Mutations in an antibody Fv against a Sel1 repeat family protein

The target is a Sel1 repeat family protein from Sphingomonadales, or possibly one domain of it: MNPAKAEALYLRALKIREDRRGGLWLPIMWHLALRRHADAMIELADWLSHDNRLDAFGRCADAFSAAGLYRRAFRAGDARAAQHLAMSCFNRNDMAGYRHWLKLGAKAGDPEAVTELSYFETRLPHGAARAIGRARPRQKRDWV

The starting Fv, numbered sequentially along each chain, is: VH: EVQLQQSGAELVKPGASVKLSCTASGFTFTNSDIHWVKQRPEQGLEWIGRINPYNGNTKYDPKFQGKATITADTSSNTAYLQLSSLTSEDTAVYYCARGKSLDYWGQGTTLTVSS VL: DIVLTQSQKFMSTSVGDRVSVTCKASQNVRYRLAWYQQKPGQSPKALIYSGVLRYSGVPDRFTGSGSGTDFTLTISNVQSEDLAEYFCQQSNSLPYTFGGGTKLEIK

Co-folded model of the target and the binder:
């Protein structure tokens, strides 16, 4: 699909949703998501996990679940998608998985993931950090 | 039609805590995130965090973790912002806003922290 | 955090003119940028979402353009009631961040 046409369809779907025209925006978003449009994948994953009340985050292996869509968006270059996967781990009390997805998001360039990872690692008691494999905080030195 | 009605101005002493409220009407409360935003003249607008009233899930700017607590009561369609261990840096106007796009804002609540 | 820079803090114009308020993001925010109007003594009012889309009820003289890192809010045929401060805001990454604002003065 022509990138300019894909962006026009995406913006049209957002407008339809904002104007409260029911589900007409969903077919457009699925069309885009099936063609690896990362923002459309995020919009659908948000809707499935948050807005439509299905209350089913799902599993990454299910390409039509919120989890699957977030993972596909992450693979398509949307580093923010890792935050959603990290939050799922956090909500299940899987702190190692939480840290793992934050690290992946940070390596992919998500500045929120960098900040949240830093706060997570610096606020844990030393023994608890060792239990989940957290890297020890570096000794302070001047950074730009 | 859509309204976010915020609680009145607060004057509090340093070290205290305060709980600000934001009552929604004109839309289904559990269908939209509620955000809290701080405004100071010299520092502009700062996003504090958000809550999903449907499941209680919250996210905070790390700068406000430990300072701010966001809760929601679906029986009263009200979101709350609690600020603890108040200092003069907490003197500001606080807004609630709804949705992914922050498309509607409350009128603001002025908090003054003074000894 | 993604920094949004509005390089002009103050702008002065006359009724009927055309003005452009700019916002530069420190990172690619795609289309995830909004514009708000804040009149003196009032809370922010949403004008533009997704960089270019106007909310219902917002006059068509307000136009958003741009994507990625460079965004512009254009006000054509400026009216006296457009006296306000204008802020951009990104929702691409948490924490959400705001531009420093541009105060528009009407002569």
């Amino acid at each position: 699909m022509n990138p300019a046409k894909a962006e026009a369809l995406y913006l049209r779907a957002l407008k339809i949703r904002e104007d409260r025209r029911g589900g007409l925006w969903l077919p457009i978003m699925w069309h885009l998501a099936l063609r690896r449009h990362a923002d459309a994948m995020i919009e659908l994953a948000d809707w499935l996990s948050h807005d439509n009340r299905l209350d089913a985050f799902g599993r990454c292996a299910d390409a039509f679940s919120a989890a699957g869509l977030y993972r596909r968006a992450f693979r398509a270059g949307d580093a923010r998608a890792a935050q959603h996967l990290a939050m799922s781990c956090f909500n299940r009390n899987d702190m190692a998985g939480y840290r793992h997805w934050l690290k992946l998001g940070a390596k992919a360039g998500d500045p929120e993931a960098v900040t949240e990872l830093s706060y997570f690692e610096t606020r844990l008691p030393h023994g608890a950090a060792r239990a989940i494999g957290r890297a020890r905080p570096r000794q302070k030195r001047d950074w730009v | 039609e859509v309204q976010l009605q915020q609680s009145g101005a607060e004057l509090v002493k340093p070290g205290a805590s305060v709980k600000l409220s934001c009552t929604a009407s004109g839309f289904t409360f559990t269908n939209s995130d509620i955000h809290w935003v701080k405004q100071r003249p010299e520092q502009g607008l700062e996003w504090i965090g958000r809550i999903n009233p449907y499941n209680g899930n919250t996210k905070y700017d790390p700068k406000f973790q430990g300072k701010a607590t966001i809760t929601a009561d679906t029986s009263s369609n009200t979101a709350y912002l609690q600020l603890s261990s108040l200092t003069s840096e907490d003197t500001a106007v606080y807004y609630c806003a709804r949705g992914k796009s922050l498309d509607y804002w409350g009128q603001g609540t002025t908090l003054t922290v003074s000894s | 955090d993604i920094v949004l820079t509005q390089s002009q803090k103050f702008m002065s114009t006359s009724v009927g003119d055309r003005v452009s308020v700019t916002c530069k993001a420190s990172q690619n925010v795609r289309y995830r940028l909004a514009w708000y109007q804040q009149k003196p003594g009032q809370s922010p009012k949403a004008l533009i979402y997704s960089g270019v889309l106007r909310y219902s009820g917002v006059p068509d003289r307000f136009t958003g353009s741009g994507s990625g890192t460079d965004f512009t809010l254009t006000i054509s045929n400026v009216q006296s009631e457009d006296l306000a401060e204008y802020f951009c805001q990104q929702s691409n990454s948490l924490p959400y961040t705001f531009g420093g604002g541009t105060k528009l003065e009407i002569k």

Every structure and outcome described here comes from computation rather than measurement.

The first step, VL Y55R, is predicted to strengthen binding. In CDR-L2, the tyrosine lies against target Glu18, whereas the arginine forms a salt bridge with it. The pose shifts, bringing VL Leu53 against target Lys15 and breaking a hydrogen bond between VH Asn52 and target His50. A positive charge probably suits the glutamate better than an aromatic ring does. This variant becomes the incumbent, the best design so far and the basis for further mutation.

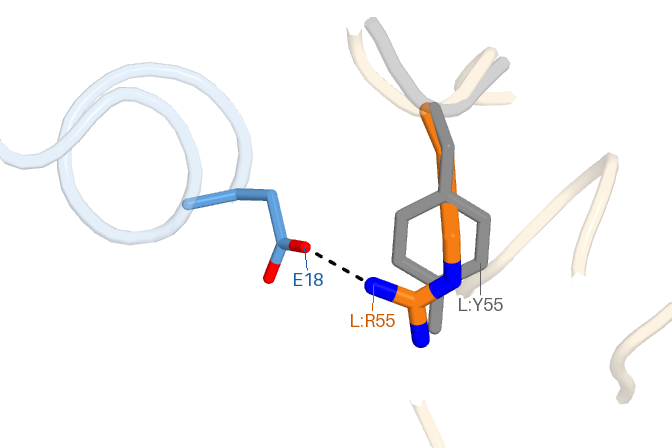
VL Y55R beside target Glu18, with the old side chain in gray, the new one in orange and the target in blue. Each close-up shows one of several predicted models, with close polar atoms joined by dashes; the text follows the consensus of the predictions, so the two can differ.

VL Q27K, in CDR-L1, gives a poorer predicted binder than the incumbent. The glutamine only grazes target Pro111, and the lysine finds no lasting partner. The pose moves, but so small a change in contacts does not explain the result.

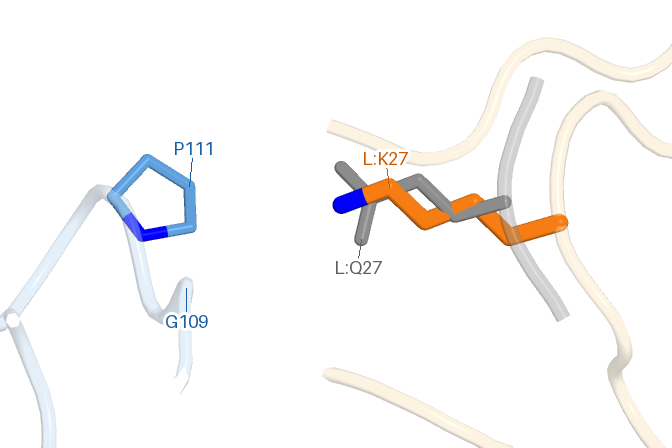
VL Q27K with target Gly109 and Pro111.

With VL R30Y/N92P, predicted affinity is far lower. In the incumbent, Arg30 of CDR-L1 forms a salt bridge with target Asp39, and the backbone of Asn92 in CDR-L3 hydrogen-bonds to target Arg80. Tyrosine removes the charge, and proline may distort the loop. The variant cannot be placed reliably on the target, and this step does not separate the two effects.

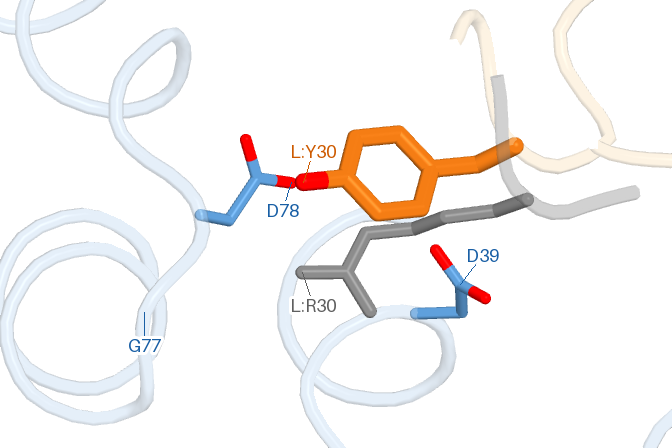
VL R30Y with target Asp39, Gly77 and Asp78.

The next step combines VH N55L with VL Y31R and is predicted to weaken binding. In CDR-L1, the arginine keeps the tyrosine's packing against target Glu7 and Leu11 and adds a salt bridge to Glu7. In CDR-H2, the leucine just reaches target Asn91, where the asparagine had no stable contact. Elsewhere, VH Lys59 pairs with target Glu116, while VL Leu53 leaves target Lys15. New salt bridges thus do not guarantee a better prediction, and neither mutation can be blamed alone.

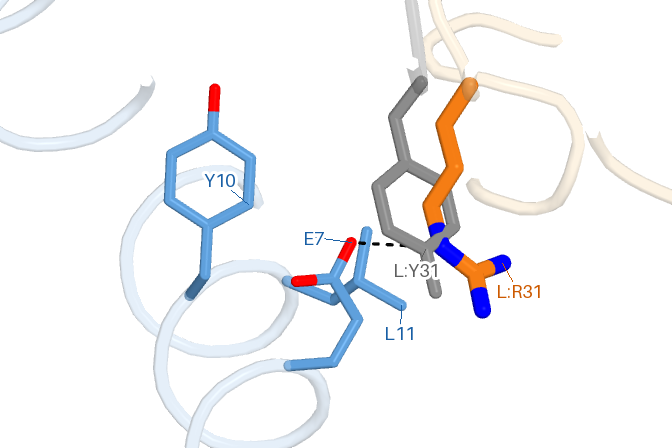
VL Y31R with target Glu7, Tyr10 and Leu11.

A variant carrying VH T30R and VL Y31F is predicted to bind worse. In CDR-H1, the arginine turns a glancing contact with target Asn52 into a hydrogen bond and close packing. The phenylalanine rests on target Glu7 and Leu11, as the tyrosine does. However, the shifted pose separates VH Tyr54 from target Arg53 and VL Leu53 from target Lys15. The cost may lie in this rearrangement or in the missing hydroxyl.

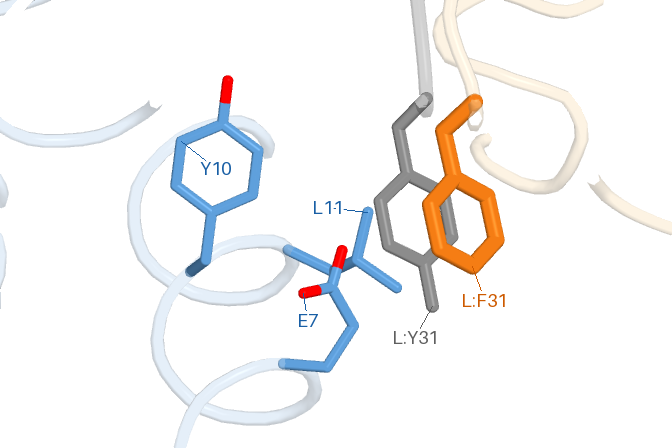
VL Y31F with target Glu7, Tyr10 and Leu11.

The framework mutation VL Y49E is predicted to diminish binding sharply. The tyrosine sits against target Glu18, and the variant has no dependable pose. A plausible reason is that glutamate both removes a broad packing surface and places one negative charge beside another.

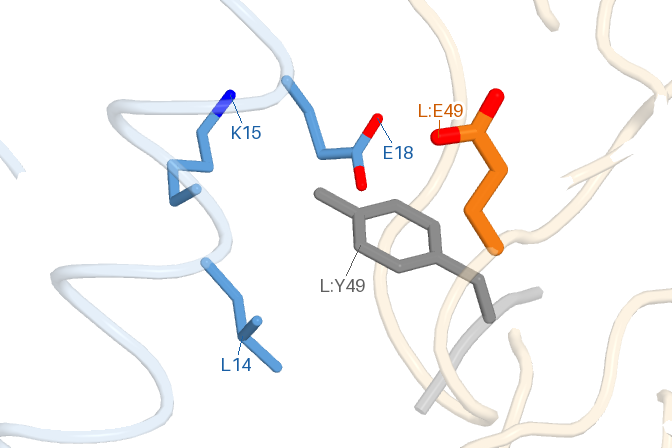
VL Y49E with target Leu14, Lys15 and Glu18.

VL N92S leaves predicted affinity essentially unchanged. The asparagine hydrogen-bonds to target Arg80 through its backbone, the serine also bonds to that residue, and VL Gln27 joins in as the pose adjusts. A small polar replacement seems to be tolerated here, but it is not carried forward.

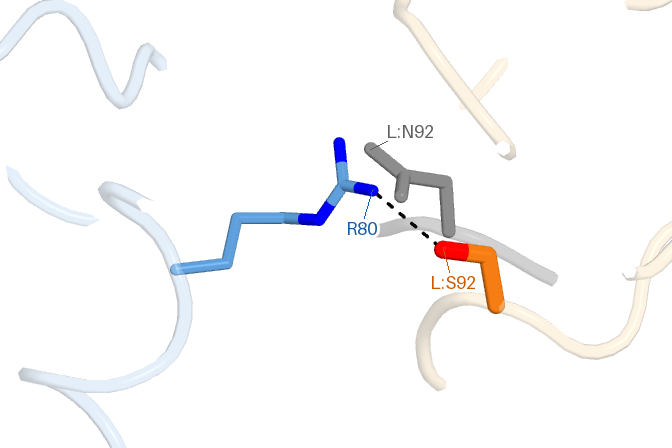
VL N92S beside target Arg80.

Pairing VH N55Q with VL R55A yields a much poorer predicted binder. VH Asn55 has no consistent partner in the incumbent, while VL Arg55 supplies the salt bridge to target Glu18, which alanine cannot make. That loss is the likelier cause, although the mutations come together and the variant's pose is too uncertain to interpret.

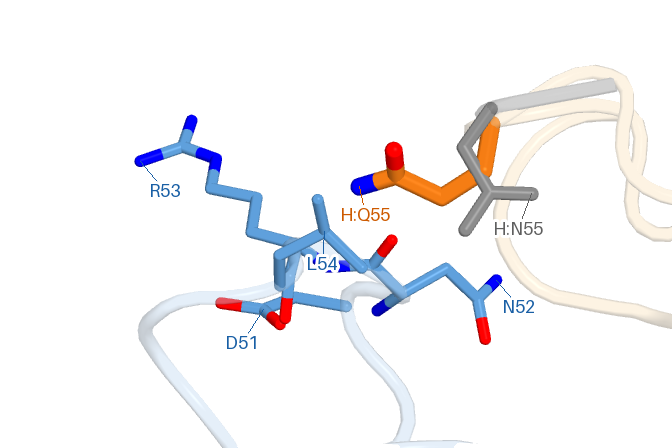
VH N55Q, with the variant laid onto the earlier design's pose, near target Asp51, Asn52, Arg53 and Leu54.

VH T30G/Y54N is predicted to bind about as well as the incumbent. Position 30 exchanges a faint contact with target Asn52 for one with target His50. In CDR-H2, position 54 gives up packing against target Arg53, and instead bonds to the backbone of His50 and lies against Asn52 in the same target loop. VH Asp33 and Asn57 gain hydrogen bonds, while VL Leu53 loses target Lys15. The gains and losses apparently cancel, and the incumbent stays.

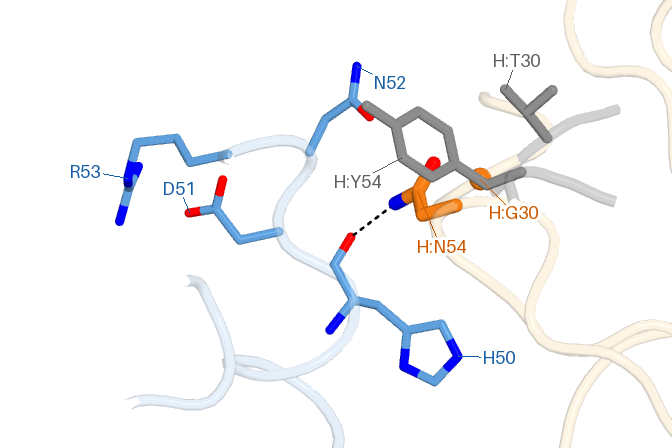
VH T30G/Y54N with target His50, Asp51, Asn52 and Arg53.

After VL R54E in CDR-L2, predicted affinity is lower. Both residues merely brush target Lys15, so reversing the charge creates no salt bridge. In the altered pose, VL Tyr31 meets target Tyr10, but VL Leu53 comes off target Leu11 and VH Lys100 approaches the similarly charged target Arg17. The penalty may therefore be indirect.

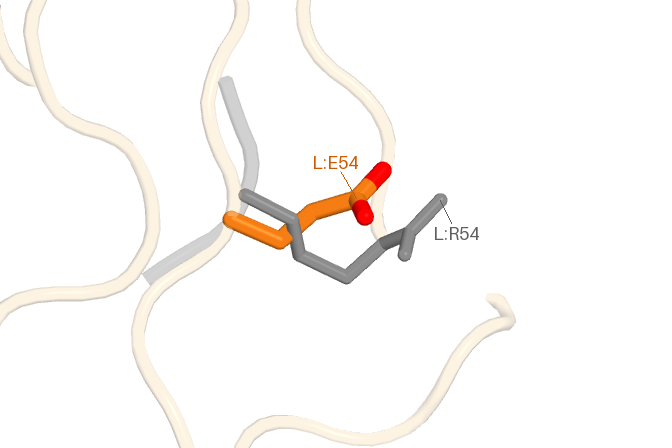
VL R54E, with no target residue near enough to be drawn.

VL R30F is predicted to weaken binding greatly. Phenylalanine cannot replace the arginine's salt bridge to target Asp39, and no trustworthy pose emerges. Together with the earlier variant containing R30Y, this single mutation suggests that the position needs a positive charge, for which aromatic bulk is no substitute.

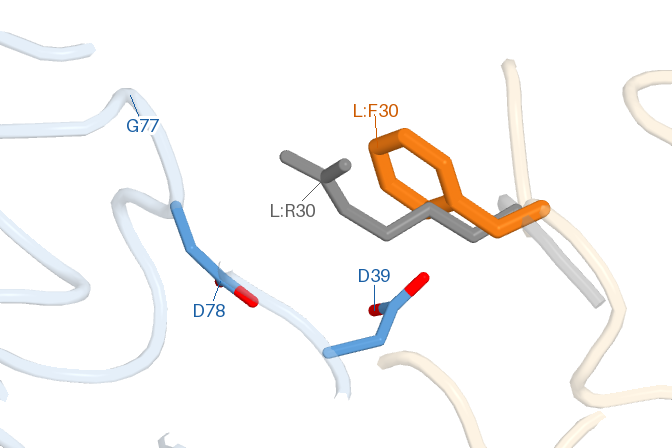
VL R30F with target Asp39, Gly77 and Asp78.

VH Y54A makes little difference to predicted binding. The tyrosine's contact with target Arg53 gives way to alanine packing against target His50. Hydrogen bonds form from VH Asp33 to target His50, from VH Asn57 to target Asn91, and from VL Tyr49 to the backbone of target Leu14. As with Y54N, the ring appears dispensable, perhaps because other contacts compensate. The mutation is not kept.

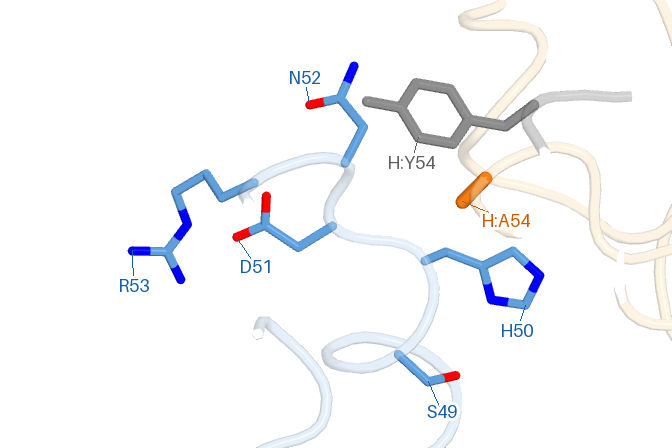
VH Y54A with the target segment from Ser49 to Arg53.

VH S32D, in CDR-H1, is predicted to boost binding substantially. The serine has no persistent contact, whereas the aspartate forms a salt bridge with target Arg20. In the starting model that arginine lies near VH Arg98, so an acid may also ease repulsion between them. As the pose shifts, VL Gln27 bonds to target Arg80 and VL Arg30 settles against target Ile42, although VH Lys100 nears target Arg17. The new incumbent carries VH S32D and VL Y55R.

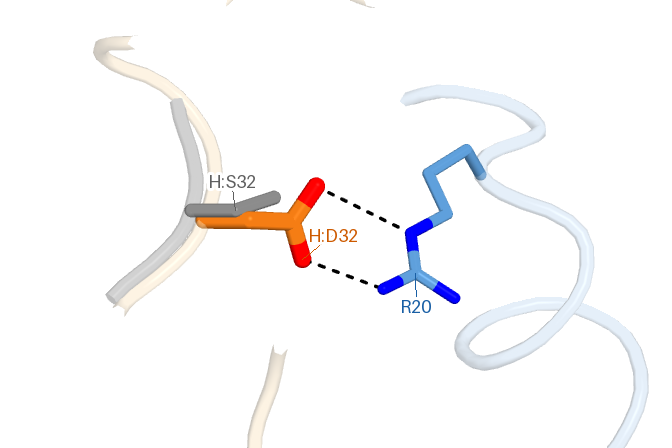
VH S32D beside target Arg20, with the old binder laid onto the new pose.

Adding VH S101T and VL Y31R to this incumbent gives a better predicted binder. In CDR-H3, the threonine retains the serine's hydrogen bond to target Glu18 and also packs against it, plausibly through its extra methyl group. The arginine replaces the tyrosine's hydrogen bond and packing at target Glu7 with a salt bridge, while staying against target Tyr10. VH Lys100 also moves clear of target Arg17. Both mutations are kept, but neither can be credited alone, particularly as Y31R also appears in a variant predicted to bind worse.

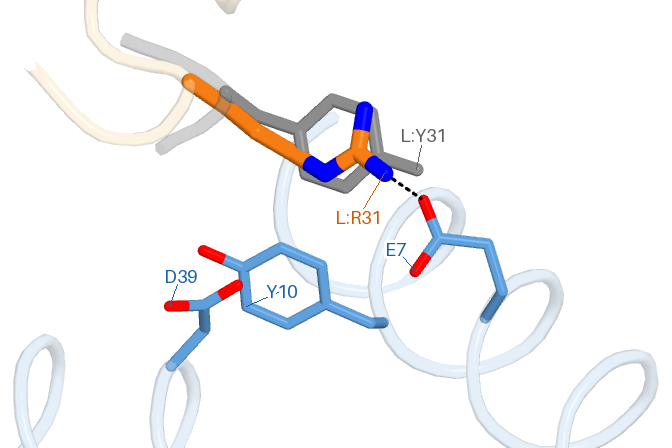
VL Y31R with target Glu7, Tyr10 and Asp39.

The best design overall carries VH S32D/S101T and VL Y31R/Y55R. Its interface is modelled with confidence, and its predicted affinity is far higher than that of the starting Fv: VH: EVQLQQSGAELVKPGASVKLSCTASGFTFTNDDIHWVKQRPEQGLEWIGRINPYNGNTKYDPKFQGKATITADTSSNTAYLQLSSLTSEDTAVYYCARGKTLDYWGQGTTLTVSS VL: DIVLTQSQKFMSTSVGDRVSVTCKASQNVRRRLAWYQQKPGQSPKALIYSGVLRRSGVPDRFTGSGSGTDFTLTISNVQSEDLAEYFCQQSNSLPYTFGGGTKLEIK

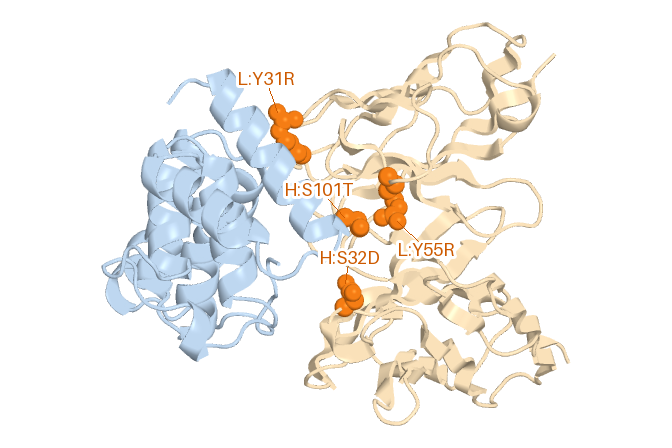
The whole final complex, with the target in pale blue, the binder in pale orange and the side chains that differ from the start as orange spheres.

Against this target, the predictions favor complementary charges at specific sites. The clearest cases are an acid at VH 32 for target Arg20, arginine at VL 55 for target Glu18, and arginine at VL 30, which pairs with target Asp39 initially and Asp78 in the final model. Tyrosine at VL 49 is also favored beside target Glu18, while threonine at VH 101 and arginine at VL 31 are supported only as a pair. In the final model, VL Arg32 also engages target Glu43 and Asp46, the hydrophobic VL Val52 and Leu53 cover target Leu11, and polar and basic CDR-H2 residues surround target Asp51. VH 54 and VL 92 tolerate the smaller alanine and serine, respectively. The predictions disfavor aromatic residues at VL 30, glutamate at VL 49 or 54, lysine at VL 27 and, probably, loss of the positive charge at VL 55.